# Mutating a minibinder against a Sphingomonas DUF6869 protein

Target, a DUF6869 domain-containing protein from Sphingomonas: MQLSVKEHGDDWIALQCYKSSDDAPEDVFEKGFRLDELAYDEPELAFSVIKDVVSRYAESDLFTEGQTGAKQVLGMLGAGPLETLLGENGDRVIADVEVEARADRRFFWTLACVWQNGMSDELWARVQRIVGGFVP

Starting binder, 68 residues: SLEAFIAKGGYKKEPGESDSELARRVVREYLASQGRTVDDISPMELERILFKALFLLFQQKRAERRAR

The site was largely helical. Target F29, F33, M76, A79 and W115 offered nonpolar surface, bordered by acidic D22, E30, D36, E37 and E83 and by basic K71. The binder lay against it mainly through helix 3.

All structures and binding outcomes here are computational predictions, and none was measured in an assay. Each variant was built on, and compared with, the working design: the best so far, initially the starting binder. Mutations always refer to the binder.

## 1. F51→N and F58→M

Binding was evaluated for F51→N with F58→M, which greatly hurt predicted binding. In helix 3, F51 had packed against target K71, Q72 and G75, whereas asparagine reached only G75. Methionine at 58 kept target L15, F29 and F33 but lost S21 and M76. Removing both rings probably left the surface poorly covered, though neither mutation can be blamed alone.

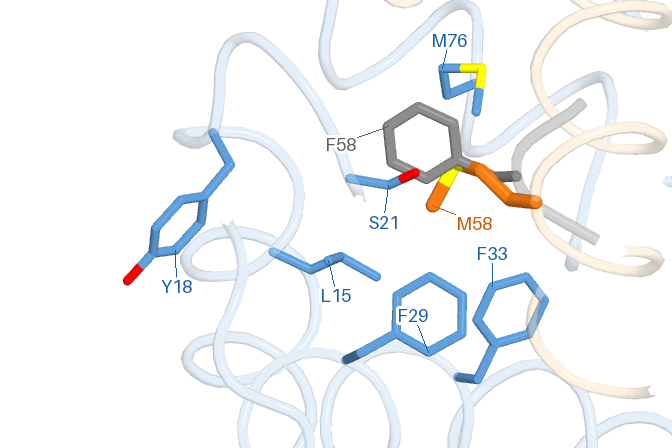
F58→M beside target L15, F29, F33 and M76, with the old side chain gray, the new one orange and target residues blue. These views use one predicted model apiece and draw its polar contacts as dashes; some don't hold up in repeat predictions, and the text doesn't count them.

## 2. I49→V and F55→L

When I49→V and F55→L were introduced, predicted binding was much weaker, and no reliable complex emerged. I49 had rested on target W115, and F55 on W12, F33, M76, A79 and G80. Both replacements were hydrophobic but smaller, suggesting that this stretch of helix 3 needed bulk as well as nonpolar character.

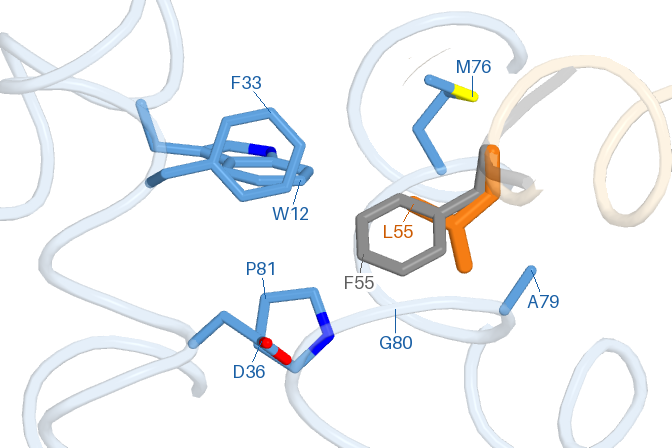
F55→L, overlaid on the earlier pose, with target W12, F33, M76 and A79.

## 3. Q59→W and R66→N

Q59→W with R66→N seemed highly unfavorable to modelled binding. Late in helix 3, Q59 had touched target F33, and R66 had formed a salt bridge with target E30. Asparagine lacks that charge, and tryptophan may have crowded position 59, but the binder's placement was too uncertain to tell.

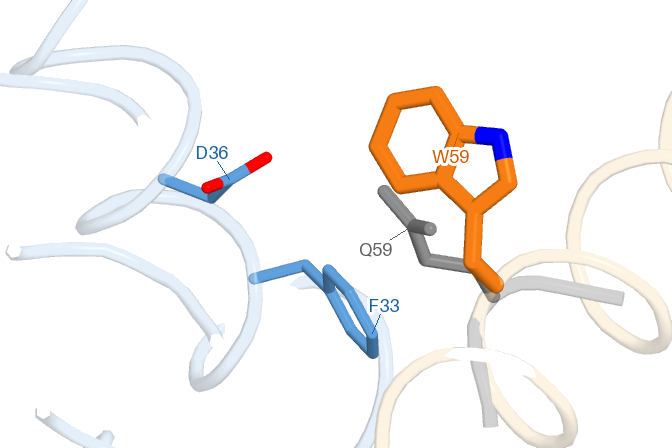
Q59→W, overlaid on the earlier pose, with target F33 and D36.

## 4. R62→L and R66→W

For R62→L with R66→W, the prediction was far worse, again without a dependable pose. R62 had lain against target F29 and F33 while pairing with E30 and E37, and R66 also paired with E30. Replacing both arginines with hydrophobic residues plausibly left this acidic patch without partners.

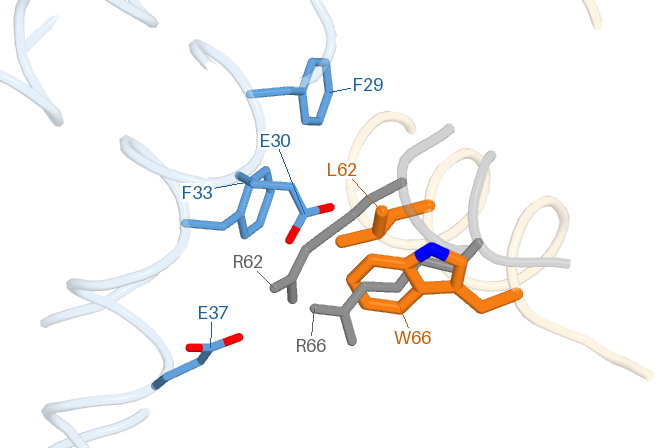
R62→L and R66→W, overlaid on the earlier pose, with target F29, E30, F33 and E37.

## 5. D19→G

D19→G neither helped nor hurt predicted binding. In helix 2, D19 had packed against target S20 and S21 and hydrogen-bonded to S21. Glycine only grazed target K19 and S20. Such peripheral hydrogen bonds may be worth little, since water can replace them. The working design remained the starting binder.

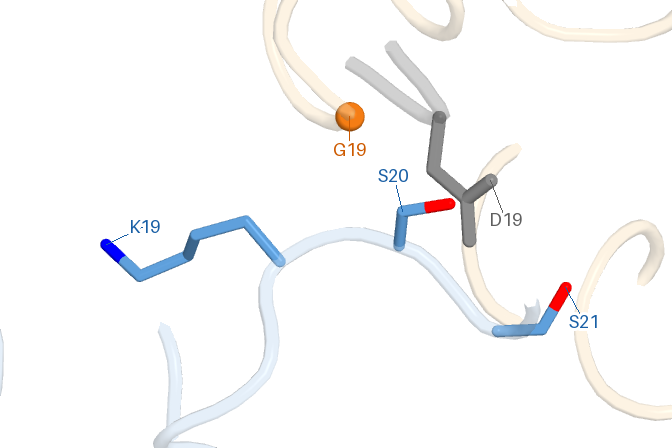
D19→G beside target K19, S20 and S21.

## 6. F58→L and R62→N

With F58→L and R62→N in place, computed binding was essentially unchanged, and the pair was not kept. Leucine lost target L15, S21 and M76, and asparagine lost the salt bridges to E30 and E37, but both still met F29 and F33. Position 58 evidently did not require a ring, which cast suspicion on F51→N in variant 1. Unlike variant 4, this one retained R66 beside the acidic patch.

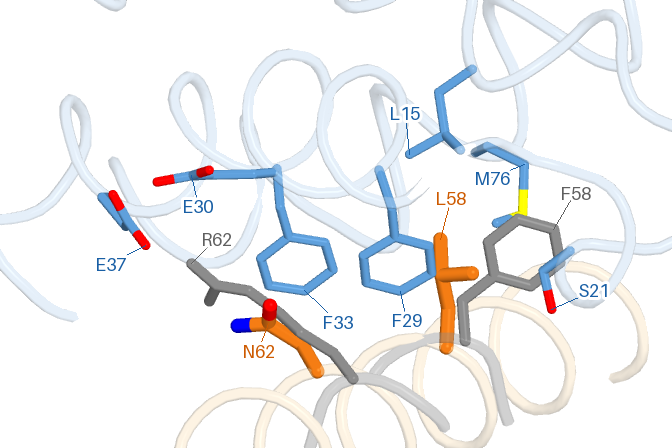
F58→L and R62→N with target F29, E30, F33, E37 and M76.

## 7. L2→V

L2→V appeared inconsequential for predicted binding and was set aside. From helix 1, valine packed against target W115 as leucine had, so the shorter hydrophobic side chain seemed sufficient.

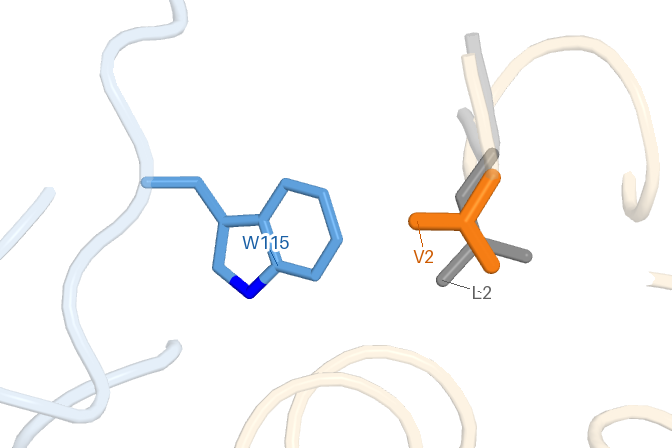
L2→V beside target W115.

## 8. F55→Y and F58→L

The prediction for F55→Y with F58→L was better. Tyrosine lost target W12 but kept F33, M76, A79 and G80, and added a hydrogen bond to D36. Leucine again settled on target F29 and F33. A hydroxyl suits a ring lying where nonpolar surface meets a carboxylate, so tyrosine may have contributed, although it was not tested alone. Both mutations entered the working design.

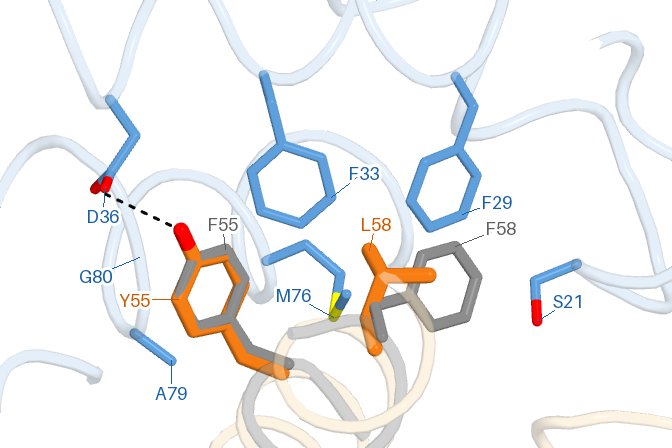
F55→Y and F58→L with target F29, F33, D36, M76 and A79.

## 9. E47→R and Y55→R

Evaluated together, E47→R and Y55→R severely hurt predicted binding, leaving no trustworthy pose. E47, in helix 3, had formed a salt bridge with target K71, which arginine would be expected to repel. At 55, a flexible charged chain replaced the ring covering target F33, M76 and A79. Either change could have been costly.

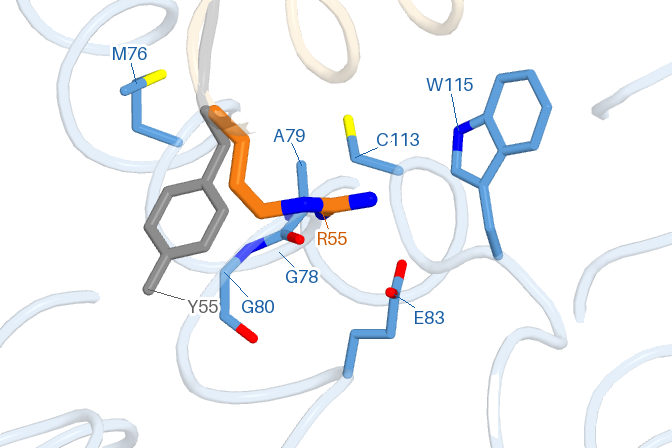
Y55→R, overlaid on the earlier pose, with target M76, A79, G80 and E83.

## 10. Q59→Y and R65→Q

Introducing Q59→Y and R65→Q weakened modelled binding. Q59 had only brushed target F33, whereas tyrosine packed against F33 and D36. Near the end of helix 3, glutamine at 65 kept target F29 but lost arginine's hydrogen bond to the A24 backbone. Binder E47 also lost its salt bridge to target K71, hinting that the helix had shifted despite the added packing.

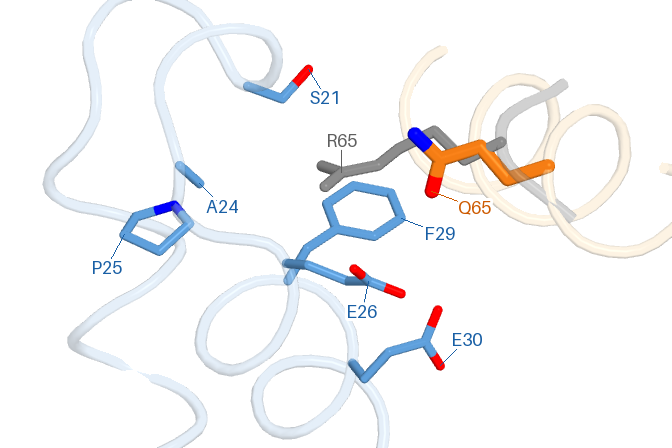
R65→Q with target S21, A24, E26 and F29.

## 11. R65→N

R65→N seemed to make no difference to predicted binding and was not adopted. Asparagine gave up both the target A24 hydrogen bond and the F29 packing, with no lasting contact in exchange. R65 thus looked dispensable, making Q59→Y the likelier source of the decline in variant 10.

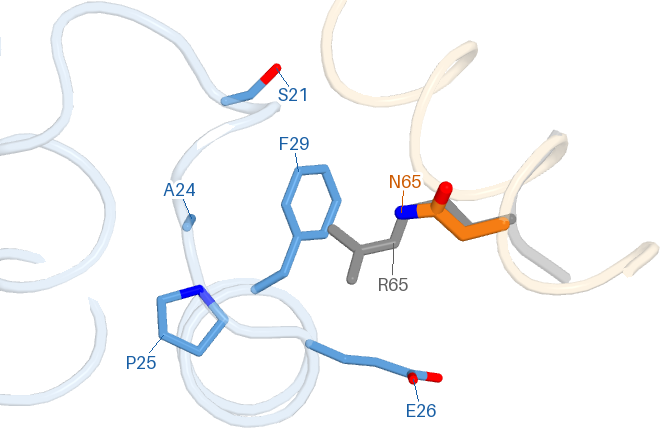
R65→N with target S21, A24, E26 and F29.

## 12. L54→Q

For L54→Q, the computed verdict was better, and it joined the working design. At this helix 3 position, both side chains packed against target M76. Elsewhere, binder R24 gained contact with target Q67, and binder K61 with S21. Glutamine can pack through its methylene groups while offering its amide to water, which may suit this position, but the contacts did not clearly explain the gain.

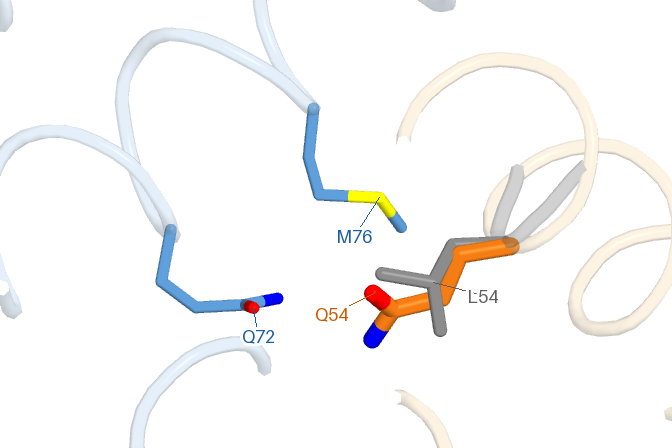
L54→Q beside target Q72 and M76.

## 13. Q54→P

On evaluation, Q54→P sharply reduced predicted binding, and the complex could not be modelled reliably. Glutamine had touched target M76, but the backbone probably mattered more. Proline lacks the amide hydrogen that a helix needs and could have kinked it between binder F51 and Y55. Leucine and glutamine both fit helices well.

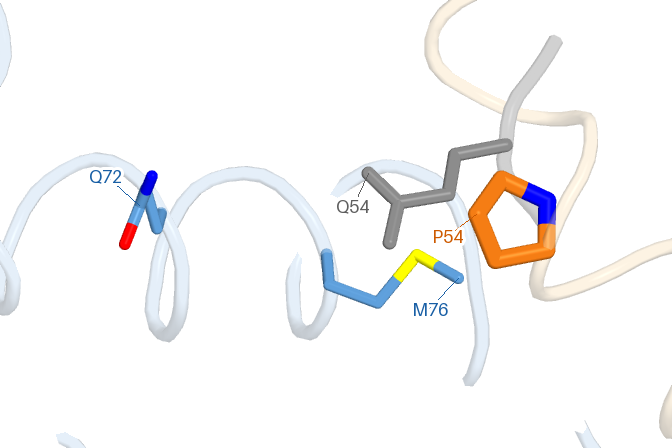
Q54→P beside target Q72 and M76.

## 14. K13→N and I41→L

When the loop mutations K13→N and I41→L were introduced, predicted binding improved. K13 had packed against target S20 and formed a salt bridge with D22, while asparagine only skimmed both. Neither residue at 41 held a steady contact with the target. Binder K61 gained a hydrogen bond to target S21, but the contacts left the improvement largely unexplained. Both mutations were carried forward.

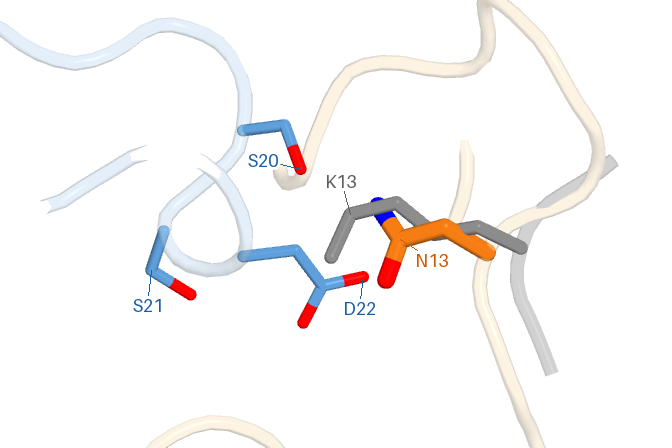
K13→N beside target S20, S21 and D22.

## 15. K52→I

K52→I appeared unfavorable to computed binding. In the middle of helix 3, lysine had packed against target W115 and formed a salt bridge with E83. Isoleucine kept the packing but lost the bridge, and binder M44 and R48 lost contact with target A112. Lysine probably suited this spot because its chain could meet the ring while its charge reached the acid.

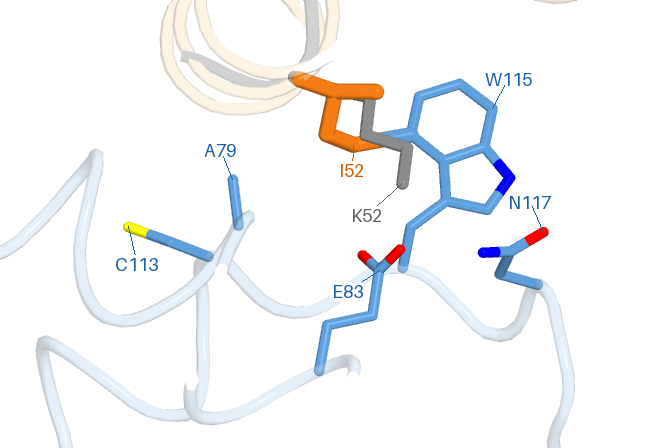
K52→I with target A79, E83 and W115.

## 16. R24→I

For R24→I, the prediction showed no difference, so the working design stood. In helix 2, arginine had made only glancing contact with target Q67, and isoleucine made none that persisted. There was apparently little to lose.

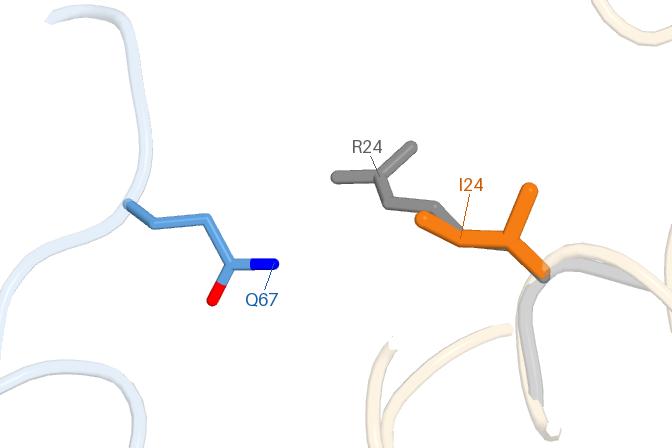
R24→I beside target Q67.

## 17. E3→D and E47→P

Binding was evaluated for E3→D with E47→P, which hurt it in the model. In helix 1, either acid at position 3 merely grazed target N117. Proline at 47 traded the target K71 salt bridge for packing on P136, while binder F51 lost target Q72 and M76 and gained W109 and C113. Lost charge pairing or a distorted helix seemed likelier causes than the conservative E3→D.

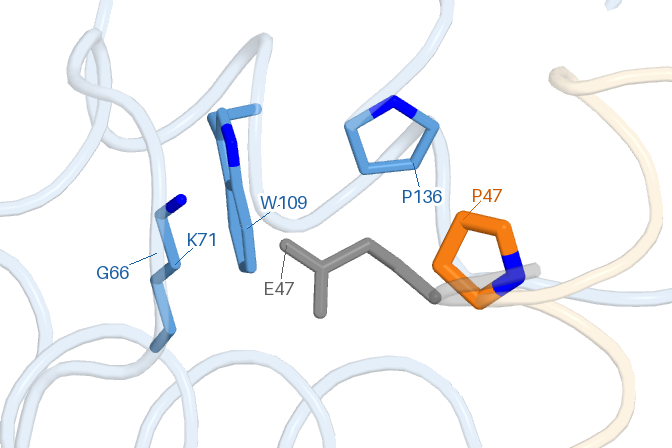
E47→P with target K71, W109 and P136.

## 18. Y55→W and R66→H

Introducing Y55→W and R66→H left predicted binding essentially unchanged, and neither was kept. Tryptophan covered target W12, F33, M76, A79, G80 and P81 as tyrosine had, but packed against D36 instead of hydrogen-bonding to it. Histidine lost the salt bridges to target E30 and E37, although binder R62 remained nearby. Unless the changes offset each other, neither that hydrogen bond nor R66 was essential.

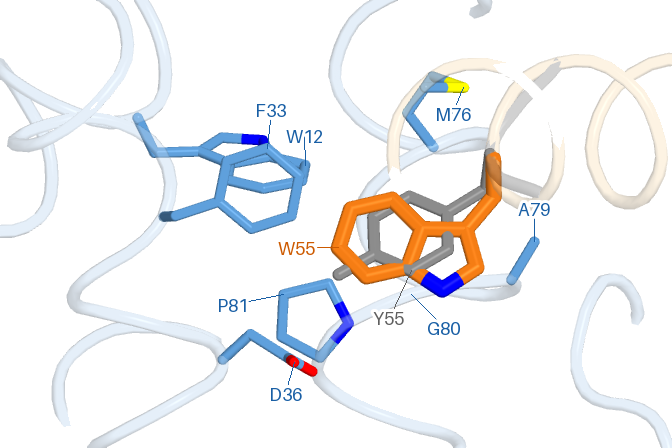
Y55→W with target W12, F33, D36, M76 and P81.

## What the target wants from a binder

The best design carried K13→N, I41→L, L54→Q, F55→Y and F58→L. It was predicted to bind far better than the starting binder, with a confidently modelled interface.

Final sequence: SLEAFIAKGGYKNEPGESDSELARRVVREYLASQGRTVDDLSPMELERILFKAQYLLLQQKRAERRAR

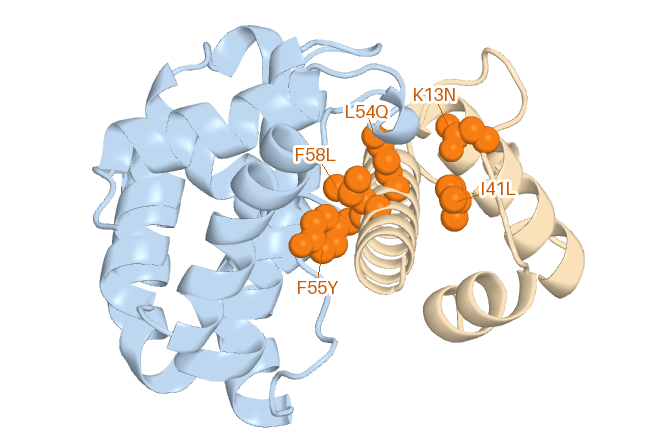
The final complex, with the target pale blue, the binder pale orange and side chains that differ from the start as orange spheres.

The predictions favored an unbroken helix 3 carrying the interface. Binder position 55 suited an aromatic ring over target F33, M76 and A79, with tyrosine also reaching D36. F51 appeared worth keeping against target G75, leucine sufficed at 58, and glutamine was preferred at 54. Binder M44 and R48 engaged the region around target A112, but were never varied.

Around this core, the predictions favored complementary charge: binder K52 opposite target E83, probably E47 opposite K71, and an arginine at 62 or 66 near E30 and E37. Binder positions 2, 19, 24 and 65 tolerated the substitutions tried.

The predictions argued against proline in helix 3 and against isoleucine in place of K52. Less certainly, since the evidence came from paired mutations, they also disfavored removing the ring at 51 or 55, placing an aromatic residue at 59, and making both 62 and 66 hydrophobic.